# Side-chain swaps in an antibody Fv modelled against phosphoribosyl-AMP cyclohydrolase

## The starting design

The starting design is an antibody Fv set against a helix, a strand and neighboring loops of bacterial phosphoribosyl-AMP cyclohydrolase. All structures and binding effects described here come from calculation rather than experiment.

Target: MRPDFERNGGLIRVIAQDAVTYEVLMDAFMSEEAFDETMRTGRVVYYSRSRMRIWRKGEESGHVQLVRSIRINCNRDALLILVEQVGLAACHDGYRSCYYREITDDGWKVISERVFDPQVVYGKKGT

Starting design: VH: QVQLQQPGTELVKPGASVKLSCKASGYTSTFSADHWVKQRPGQGLEWIGHIIDAVDLINYNEKFKRMATLTVDKSSSTAYMQLSSLTSEDSAVYYCARNSLTLLGAMEYWGQGTSVTVSS VL: EIQMTQTTSSLSASLGDRVTISCRASQDVSYLLNWYQQKPDGTVKLLIYYASRLYSGVPSRFSGSGSGTDYSLTISNLEQEDIATYFCQQNDSKVWTFGGGTKLEIK

Co-folded model of the target and the binder:
């Protein structure tokens, strides 16, 4: 059985969740090619919609996501992947989780601390 | 504990085909890959390909793509490799191995190998 | 295809020695590098996966290290049972490849 990539134009949604704490770390998309590479290597590979290409998360930073379990939803168009997140952060903004803002009566509140400075880790974009 | 059982020897005539079996017992996983590896006498290990049956994924080393066919019978927990049009160059030990996705694709379990002799 | 090179094909050492076996990839394999032991009877076992992770049940005298294109297997305090051929193998690309092997003999 394969995920249903045709349902949403060749992509499926993926939720990455910490395999130990069960914290939801991020969500992104996989193409069929990205799924196949994830299955071959046990290292999570995404598809970047903004760059229109395969995205090997952590390839540069070392902050890779190592598969511990893969679950598929009832429609076969989304995956829940329990991961070992190498490094402290899944989010390129420097937070452990990309879900670091919570809605309150006063608007969106940052509810976690940065674990690294993105300017130091990723530096300035191209020269 | 997972064990992979292979027949010890196969004698085959040049030009013929052989279907090698690899039966798993003990723990089984529907997301494991089944690998096949060739070793000629006194030589190193050469990866032939793998099949991840649970997701209908098969990858071959290009060197073997025209002669090797990988299949799985889930009901018997048996992986198969058919080798066709054999020559004396194909005389070797053929190992099956099974990787675990949570070991990052490493080949965790190995059969003892089947010695294939192609007699001319 | 990624070529894996083990430049030392044969190595001789004494019991109790520390040895290091080198493996070089033709391109960066991003730690997707495994080490296997093949005993003289043909038995193959996994030792190290993901460059440095020790497989369950493998003695702690075995260790792996490296990054990028350069990896190594270290065996400390050699024992008689360590007589074997050692192979590195990458699983970063679609086609998986082994190094040529390093045969270890005890003097």
């Amino acid at each position: 059985m394969r995920p249903d990539f045709e349902r949403n134009g060749g992509l499926i949604r993926v939720i990455a969740q910490d395999a130990v704490t069960y914290e939801v770390l991020m969500d992104a998309f996989m193409s069929e090619e990205a799924f196949d590479e994830t299955m071959r290597t046990g290292r999570v590979v995404y598809y970047s919609r903004s760059r229109m290409r395969i995205w090997r998360k952590g390839e540069e930073s070392g902050h890779v996501q190592l598969v511990r379990s893969i679950r598929i939803n009832c429609n076969r168009d989304a995956l829940l992947i329990l991961v070992e997140q190498v490094g402290l952060a899944a989010c390129h903004d420097g937070y452990r989780s990309c879900y670091y803002r919570e809605i309150t009566d006063d608007g969106w509140k940052v509810i976690s601390e940065r674990v690294f400075d993105p300017q130091v880790v990723y530096g300035k974009k191209g020269t | 504990q997972v064990q992979l059982q292979q027949p010890g020897t196969e004698l085959v005539k040049p030009g013929a085909s052989v279907k090698l079996s690899c039966k798993a017992s003990g723990y089984t996983s529907t997301f494991s890959a089944d690998h096949w590896v060739k070793q000629r006498p006194g030589q190193g290990l050469e990866w032939i390909g793998h099949i991840i049956d649970a997701v209908d994924l098969i990858n071959y080393n290009e060197k073997f793509k025209r002669m090797a066919t990988l299949t799985v019978d889930k009901s018997s927990s048996t992986a198969y490799m058919q080798l066709s049009s054999l020559t004396s160059e194909d005389s070797a030990v053929y190992y099956c191995a099974r990787n675990s996705l949570t070991l990052l694709g490493a080949m965790e379990y190995w059969g003892q190998g089947t010695s294939v002799t192609v007699s001319s | 295809e990624i070529q894996m090179t083990q430049t030392t094909s044969s190595l001789s050492a004494s019991l109790g020695d520390r040895v290091t076996i080198s493996c070089r990839a033709s391109q960066d394999v991003s730690y997707l590098l495994n080490w296997y032991q093949q005993k003289p009877d043909g038995t193959v076992k996994l030792l190290i996966y993901y460059a440095s992770r020790l497989y369950s049940g493998v003695p702690s005298r075995f260790s792996g290290s490296g990054s990028g294109t350069d990896y190594s297997l270290t065996i400390s305090n050699l024992e008689q049972e360590d007589i074997a051929t050692y192979f590195c193998q990458q699983n970063d690309s679609k086609v998986w490849t082994f190094g040529g092997g390093t045969k270890l003999e005890i003097k």

Numbering runs sequentially along each chain rather than by an antibody scheme. Binder residues are marked HC (heavy chain) or LC (light chain); unmarked residues are the target's.

CDR-H2 lies along the target's N-terminus and the helix bearing Phe35 and Met39. In CDR-H3, HC Leu101 nestles among Met39, Gly42, Val67 and Ile70. LC Asp92 forms a salt bridge with Arg43, and LC Arg53 with Glu84. Each round modifies the best design so far, called the parent sequence.

## Round 1: LC Ser30 to Asp

LC Ser30, in CDR-L1, only grazes Arg43. With Asp there, predicted affinity is essentially unchanged, and the parent sequence stays. The new residue forms a salt bridge and a main-chain hydrogen bond with Arg43, but the cost of desolvating the charges may cancel the benefit.

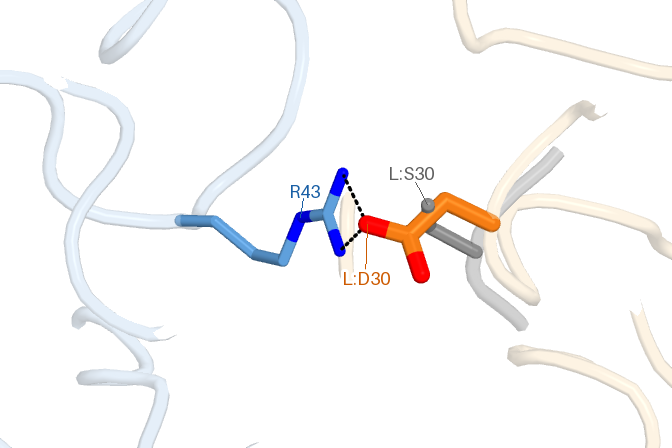
LC Ser30 to Asp beside Arg43, with the old side chain gray, the new one orange and the target blue. Throughout, dashed lines are the polar contacts of just the one model drawn; a bond that most other predictions lack is treated as absent in the text.

## Round 2: HC Leu104 to Asn

HC Leu104, in CDR-H3, rests against Gly42 and Leu66. Computed binding goes up with Asn, which enters the parent sequence. Its amide hydrogen-bonds to the backbone of Thr41 and Gly42, while the LC Ser30 main chain gains a bond to Arg43. A polar side chain probably helps by satisfying exposed backbone at the helix end.

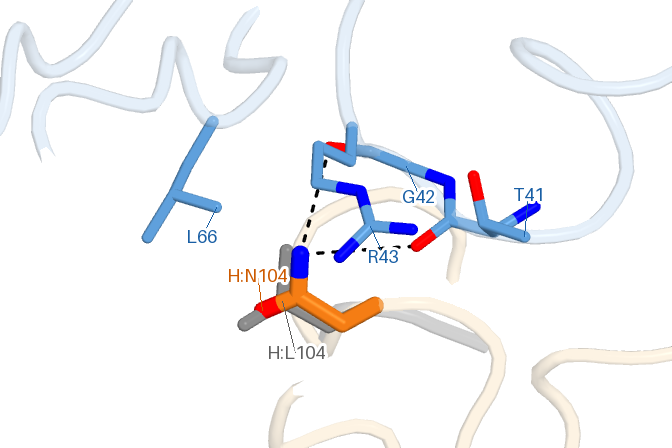
HC Leu104 to Asn near Thr41, Gly42, Arg43 and Leu66.

## Round 3: HC Thr102 to Ser, HC Asn104 to Leu

HC Thr102 leans on Arg68 and bonds to it through its own main chain; HC Asn104 holds the Thr41 and Gly42 backbone. The calculation is indifferent to this pair, which is not kept. HC Ser102 preserves the main-chain bond, and HC Leu104 settles against Met39, Gly42 and Val67 as HC Leu101 shifts toward Ser69. This repacking may compensate for the lost amide.

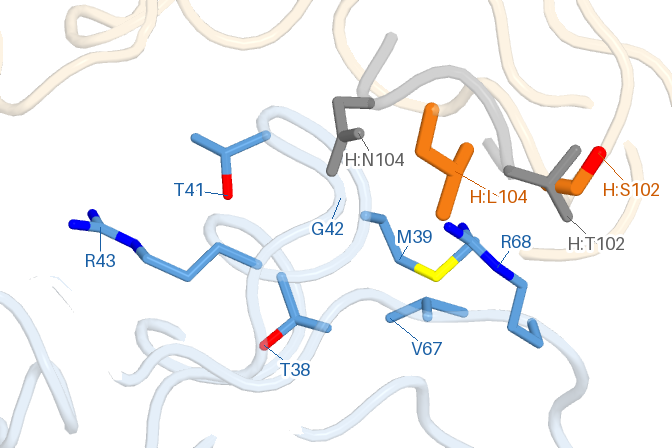
HC Asn104 to Leu and HC Thr102 to Ser, with Met39, Gly42, Val67 and Arg68.

## Round 4: HC Thr102 to Asn; LC Leu32 to Pro, Arg53 to Lys, Asn91 to Asp

HC Thr102 engages Arg68, LC Leu32 covers Thr41 and Arg43, LC Arg53 pairs with Glu84, and LC Asn91 skims Arg40 and Thr41. The combination is strongly disfavored by the calculation and dropped. HC Asn102 and LC Lys53 preserve their contacts, and LC Asp91 gains a salt bridge to Arg43. However, LC Pro32 and HC Asn104 both lose Thr41, so a looser fit at the helix end may be responsible.

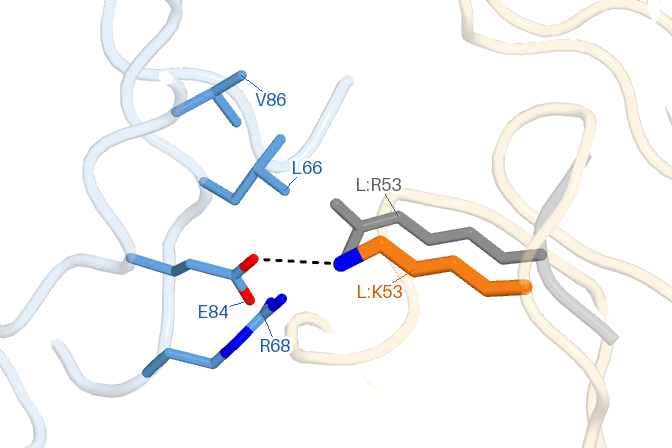
LC Arg53 to Lys near Leu66, Arg68, Glu84 and Val86.

## Round 5: HC Thr102 to Lys, LC Lys94 to Ser

The outgoing residues both lie against arginines, HC Thr102 against Arg68 and LC Lys94 against Arg40. Predicted affinity is lower, so the parent sequence stands. HC Lys102 retains only the main-chain bond, and LC Ser94 hardly reaches Arg40. Lost packing or added positive charge near Arg68 could explain the decline.

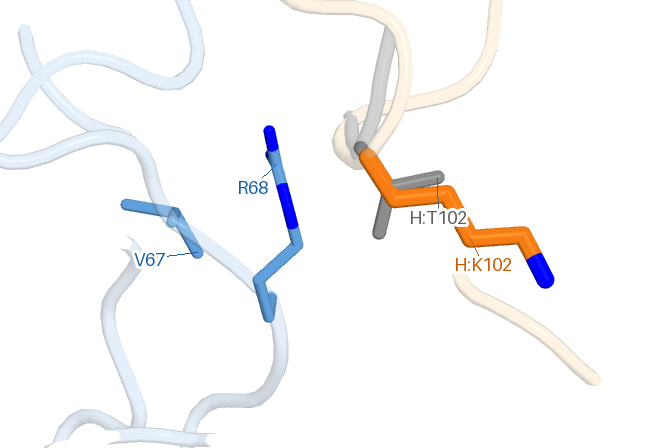
HC Thr102 to Lys beside Val67 and Arg68.

## Round 6: HC Thr102 to Asp, HC Asn104 to Thr

These swaps replace the CDR-H3 residues that bond to Arg68 and to the Thr41 and Gly42 backbone. Computed binding holds level, and neither is adopted. HC Asp102 keeps the threonine's contacts without forming a salt bridge, while HC Thr104 makes only faint contact. An acid near Arg68 might offset the missing hydrogen bonds.

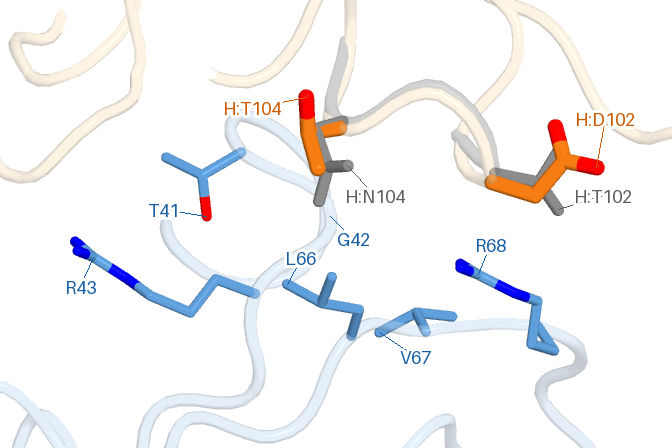
HC Asn104 to Thr and HC Thr102 to Asp, with Thr41, Gly42, Leu66 and Arg68.

## Round 7: HC His50 to Tyr, LC Asp92 to Tyr

HC His50 sits against Arg40, and LC Asp92 is salt-bridged to Arg43. By the model, the double variant is more likely to bind, and it becomes the parent sequence. HC Tyr50 scarcely meets Arg40, but LC Tyr92 bonds to it through the main chain and reaches Glu59 with both packing and a hydrogen bond. Arg43 finds new hydrogen bonds with LC Ser30 and LC Tyr50. This wider light-chain network plausibly outweighs the lost salt bridge, although neither swap is tested alone.

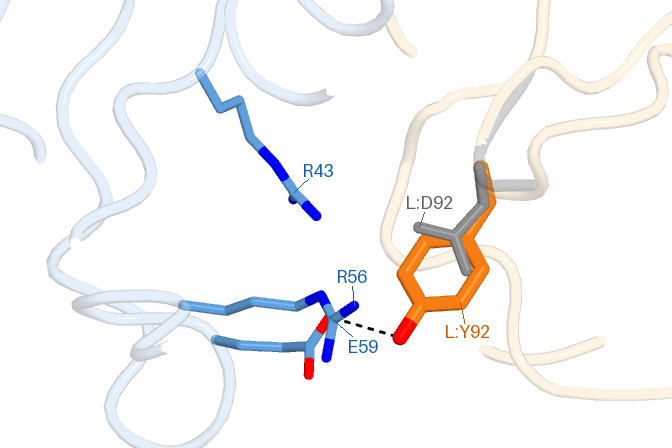
LC Asp92 to Tyr among Arg43, Arg56 and Glu59.

## Round 8: LC Trp96 to Tyr

LC Trp96, in CDR-L3, lies against Arg40. The swap leaves predicted affinity about where it was and is not retained. Tyr covers the same arginine, suggesting that either aromatic ring serves.

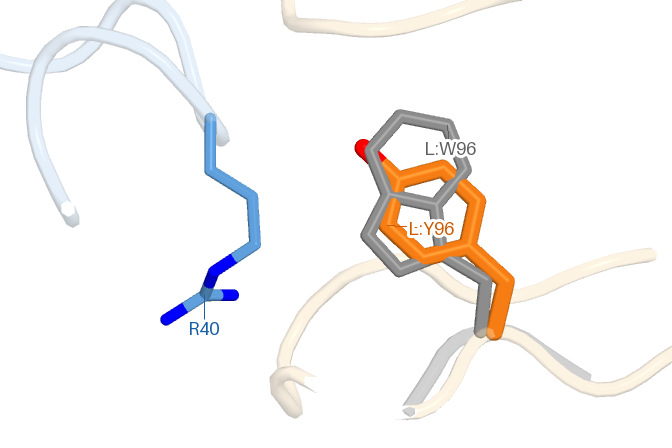
LC Trp96 to Tyr beside Arg40.

## Round 9: HC Phe31 to Trp, LC Asn91 to Asp

HC Phe31, in CDR-H1, contacts Met39, and the LC Asn91 side chain now hydrogen-bonds to the Arg40 backbone. Computed binding falls sharply, and both swaps are discarded. The model cannot place the antibody reliably, so the new contacts are unknown. Trp may crowd Met39, or Asp, unable to donate a side-chain hydrogen bond, may sit poorly against the helix backbone.

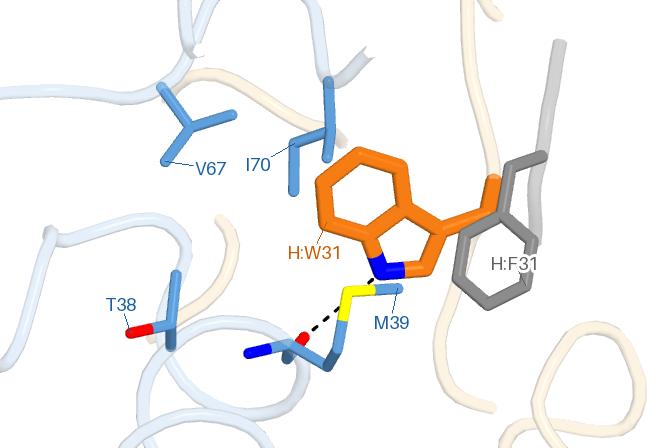
HC Phe31 to Trp with Thr38, Met39, Val67 and Ile70.

## Round 10: HC Phe31 to Thr, Val55 to Thr, Leu101 to Phe; LC Lys94 to Tyr

HC Phe31, HC Val55 and HC Leu101 meet the hydrophobic patch spanning Phe35, Met39, Val67 and Ile70, while LC Lys94 brushes Arg40. This variant is far less likely to bind, by the model, and is set aside. No dependable binding geometry emerges. Two polar threonines and a bulkier ring could spoil the fit to that patch.

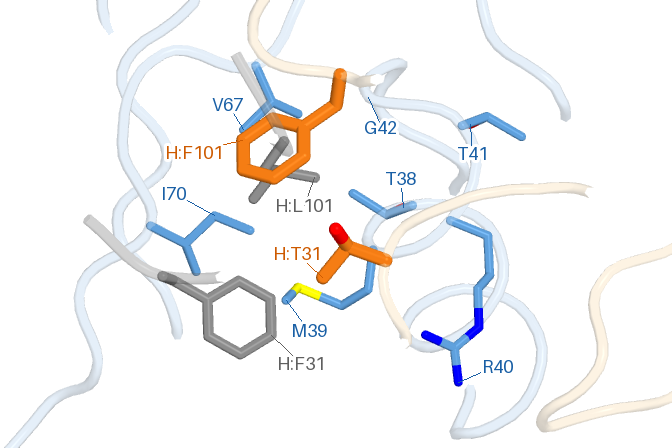
HC Leu101 to Phe and HC Phe31 to Thr around Met39, Gly42, Val67 and Ile70.

## Round 11: HC Tyr50 to His, Asn104 to Gln; LC Val95 to Ser, Trp96 to Tyr

HC Tyr50 grazes Arg40, HC Asn104 bonds to Thr41 and Gly42, LC Val95 has no lasting contact, and LC Trp96 flanks Arg40. The calculation favors this set, and all four swaps join the parent sequence. HC His50 regains Arg40, and HC Ile52 and HC Val55 return to Met39. HC Gln104 combines a bond to the Gly42 backbone with packing against Leu66. LC Tyr96 bonds to the Arg40 backbone, while LC Ser95 stays out of contact. Since LC Tyr96 alone was neutral, the gain probably depends on the other swaps or their combination.

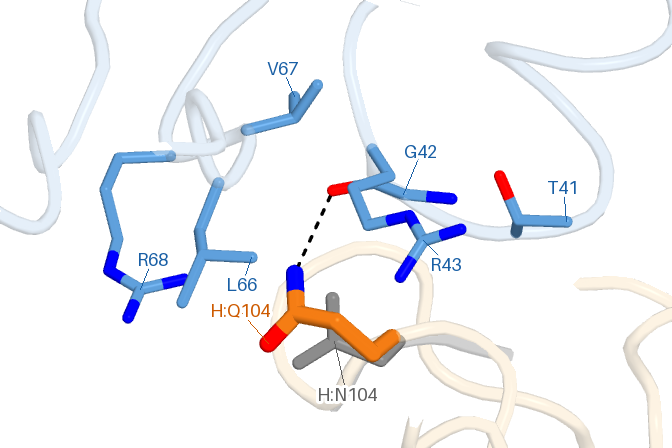
HC Asn104 to Gln near Thr41, Gly42, Leu66 and Val67.

## Round 12: HC Leu103 to Thr; LC Asn91 to Tyr, Tyr92 to Asp, Ser95 to Val

HC Leu103 and LC Ser95 make no persistent contact. LC Asn91 and LC Tyr92 bond to Arg40 through their main chains, and the tyrosine also holds Glu59. Computed binding goes down, leaving the parent sequence in place. The Arg40 bonds survive and LC Tyr91 adds contact with Thr41, but LC Asp92 loses Glu59 without recovering its Arg43 salt bridge. That loss is the most visible candidate cause.

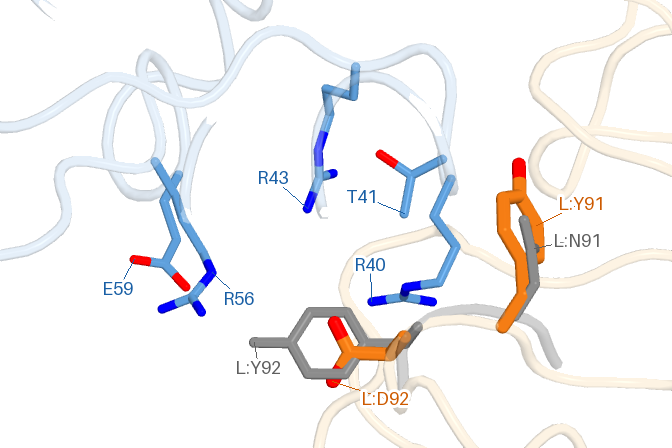
LC Tyr92 to Asp and LC Asn91 to Tyr, with Arg40, Thr41, Arg43 and Glu59.

## Round 13: HC Leu101 to Val, Gly105 to Asn; LC Leu32 to Glu, Lys94 to Glu

HC Leu101 fills the site between Met39 and Ile70, and HC Gly105 just approaches Arg40 and Thr41. LC Leu32 covers Thr41 and Arg43, and LC Lys94 adjoins Arg40. Predicted affinity is much lower, and the set is dropped. The glutamates form salt bridges with Arg43 and Arg40, and HC Asn105 bonds to the helix backbone. Yet HC Val101 reaches only Val67, and LC Ser30 releases Arg43. The new polar contacts apparently cannot repay such losses.

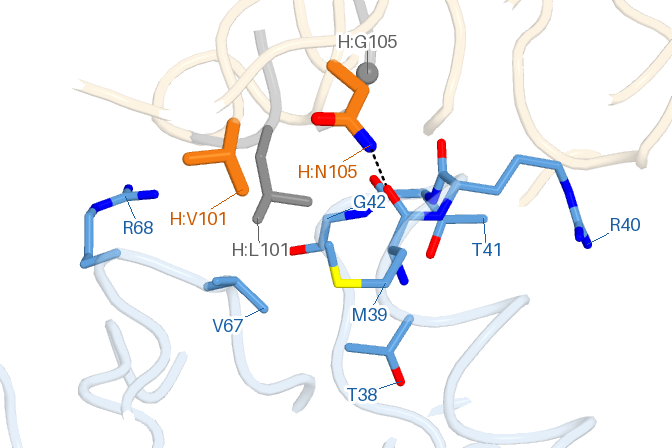
HC Leu101 to Val and HC Gly105 to Asn, with Met39, Arg40, Thr41 and Val67.

## Round 14: HC Phe31 to Ile, Asp56 to Glu, Leu101 to Phe; LC Arg53 to Tyr

HC Phe31 and HC Leu101 share Met39, HC Asp56 skims Met1 and Arg2, and LC Arg53 pairs with Glu84. The calculation disfavors these swaps, and none carries forward. HC Ile31 and HC Phe101 keep the same partners, and HC Glu56 bonds to the Met1 backbone. LC Tyr53 gives up the salt bridge, a possible cause, though the hydrophobic replacements may also fit less well.

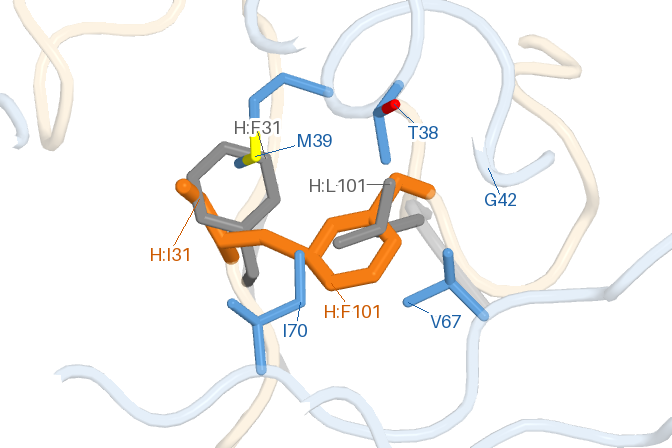
HC Leu101 to Phe and HC Phe31 to Ile near Met39, Gly42, Val67 and Ile70.

## Round 15: LC Tyr50 to Leu

LC Tyr50, in CDR-L2, hydrogen-bonds to Arg43 and lies against both it and Leu66. With Leu, the design is about as likely to bind, by the model, and the parent sequence stays. Leu keeps only Leu66, and HC Thr102 loses its Arg68 bond. A new bond from LC Ser30 to the Glu59 backbone may compensate.

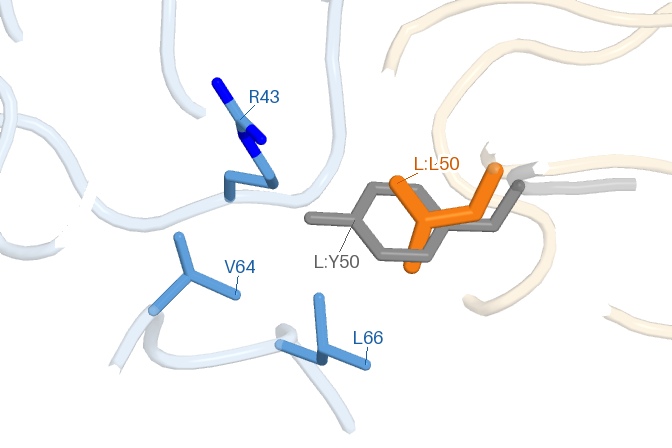
LC Tyr50 to Leu with Arg43, Val64 and Leu66.

## Round 16: HC Gln104 to Leu, LC Ser30 to Tyr

HC Gln104 spans Gly42 and Leu66, while LC Ser30 hydrogen-bonds to Arg43. Computed binding shows little change, and the pair is not adopted. HC Leu104 keeps the packing without the hydrogen bond, and LC Tyr30 extends to Glu59 and Glu60. Light-chain gains may balance heavy-chain losses.

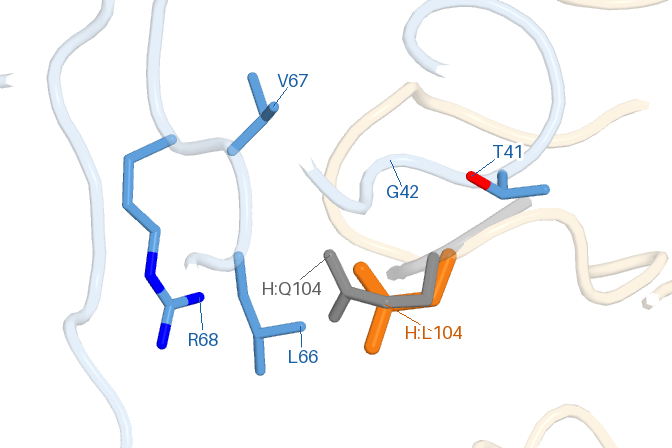
HC Gln104 to Leu beside Thr41, Gly42, Leu66 and Val67.

## Round 17: HC Phe31 to Tyr, Ala54 to Gly, Gln104 to His; LC Arg53 to Glu

HC Phe31 touches Met39, HC Ala54 pairs backbones with Met1, HC Gln104 holds Gly42 and Leu66, and LC Arg53 bridges to Glu84. Predicted affinity drops steeply, and the parent sequence stands. HC Tyr31 adds a bond to the Met39 backbone and HC Gly54 keeps Met1, but HC His104 loses Gly42 and LC Glu53 leaves the interface. Repulsion from Glu84 may contribute.

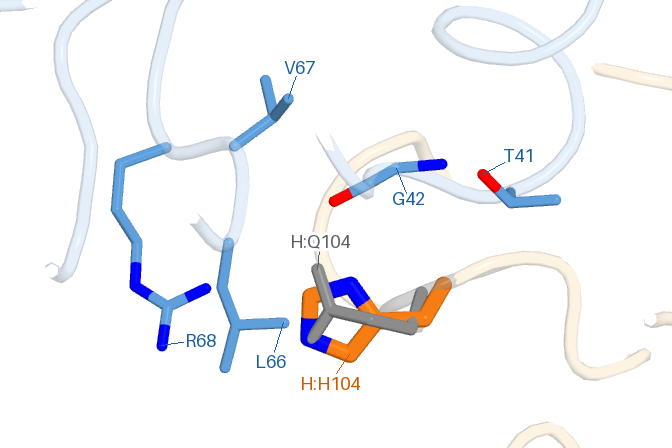
HC Gln104 to His near Thr41, Gly42, Leu66 and Arg68.

## The final design

The best design overall comes from round 11. It differs from the start by HC Leu104 to Gln, LC Asp92 to Tyr, LC Val95 to Ser and LC Trp96 to Tyr. Its predicted affinity is far higher, and its interface is modelled with confidence.

Final design: VH: QVQLQQPGTELVKPGASVKLSCKASGYTSTFSADHWVKQRPGQGLEWIGHIIDAVDLINYNEKFKRMATLTVDKSSSTAYMQLSSLTSEDSAVYYCARNSLTLQGAMEYWGQGTSVTVSS VL: EIQMTQTTSSLSASLGDRVTISCRASQDVSYLLNWYQQKPDGTVKLLIYYASRLYSGVPSRFSGSGSGTDYSLTISNLEQEDIATYFCQQNYSKSYTFGGGTKLEIK

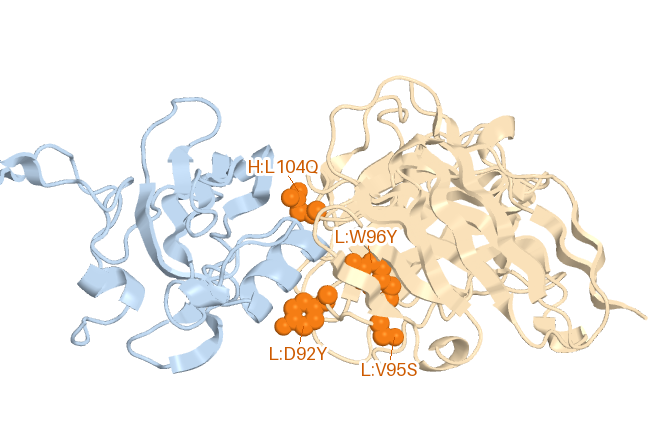
The final complex, with the target pale blue, the binder pale orange and side chains that differ from the start as orange spheres.

## What the target wants from a binder

The predictions favor hydrophobic cover around Met39, supplied by HC Phe31, HC Ile52, HC Val55 and HC Leu101. At the helix end they favor an amide at HC 104 bonding to the Gly42 backbone, though Leu or Thr is tolerated alongside other swaps. HC 102 bonds to Arg68 through its main chain and accepts Thr, Ser or Asp in the combinations tried.

On the light chain, the favored arrangement surrounds Arg40 with main-chain hydrogen bonds from CDR-L3 and an aromatic ring at LC 96. LC Tyr92 reaches Glu59, and LC Arg53 pairs with Glu84.

Every round that alters HC Phe31, HC Leu101, LC Leu32, LC Arg53, LC Asn91 or LC Lys94 lowers computed binding. Those swaps always come in groups, so the case for preserving each is suggestive only. The predictions also discourage trading packing for charge: although the site is rich in arginine, no round that adds a salt bridge to Arg40 or Arg43 raises predicted affinity.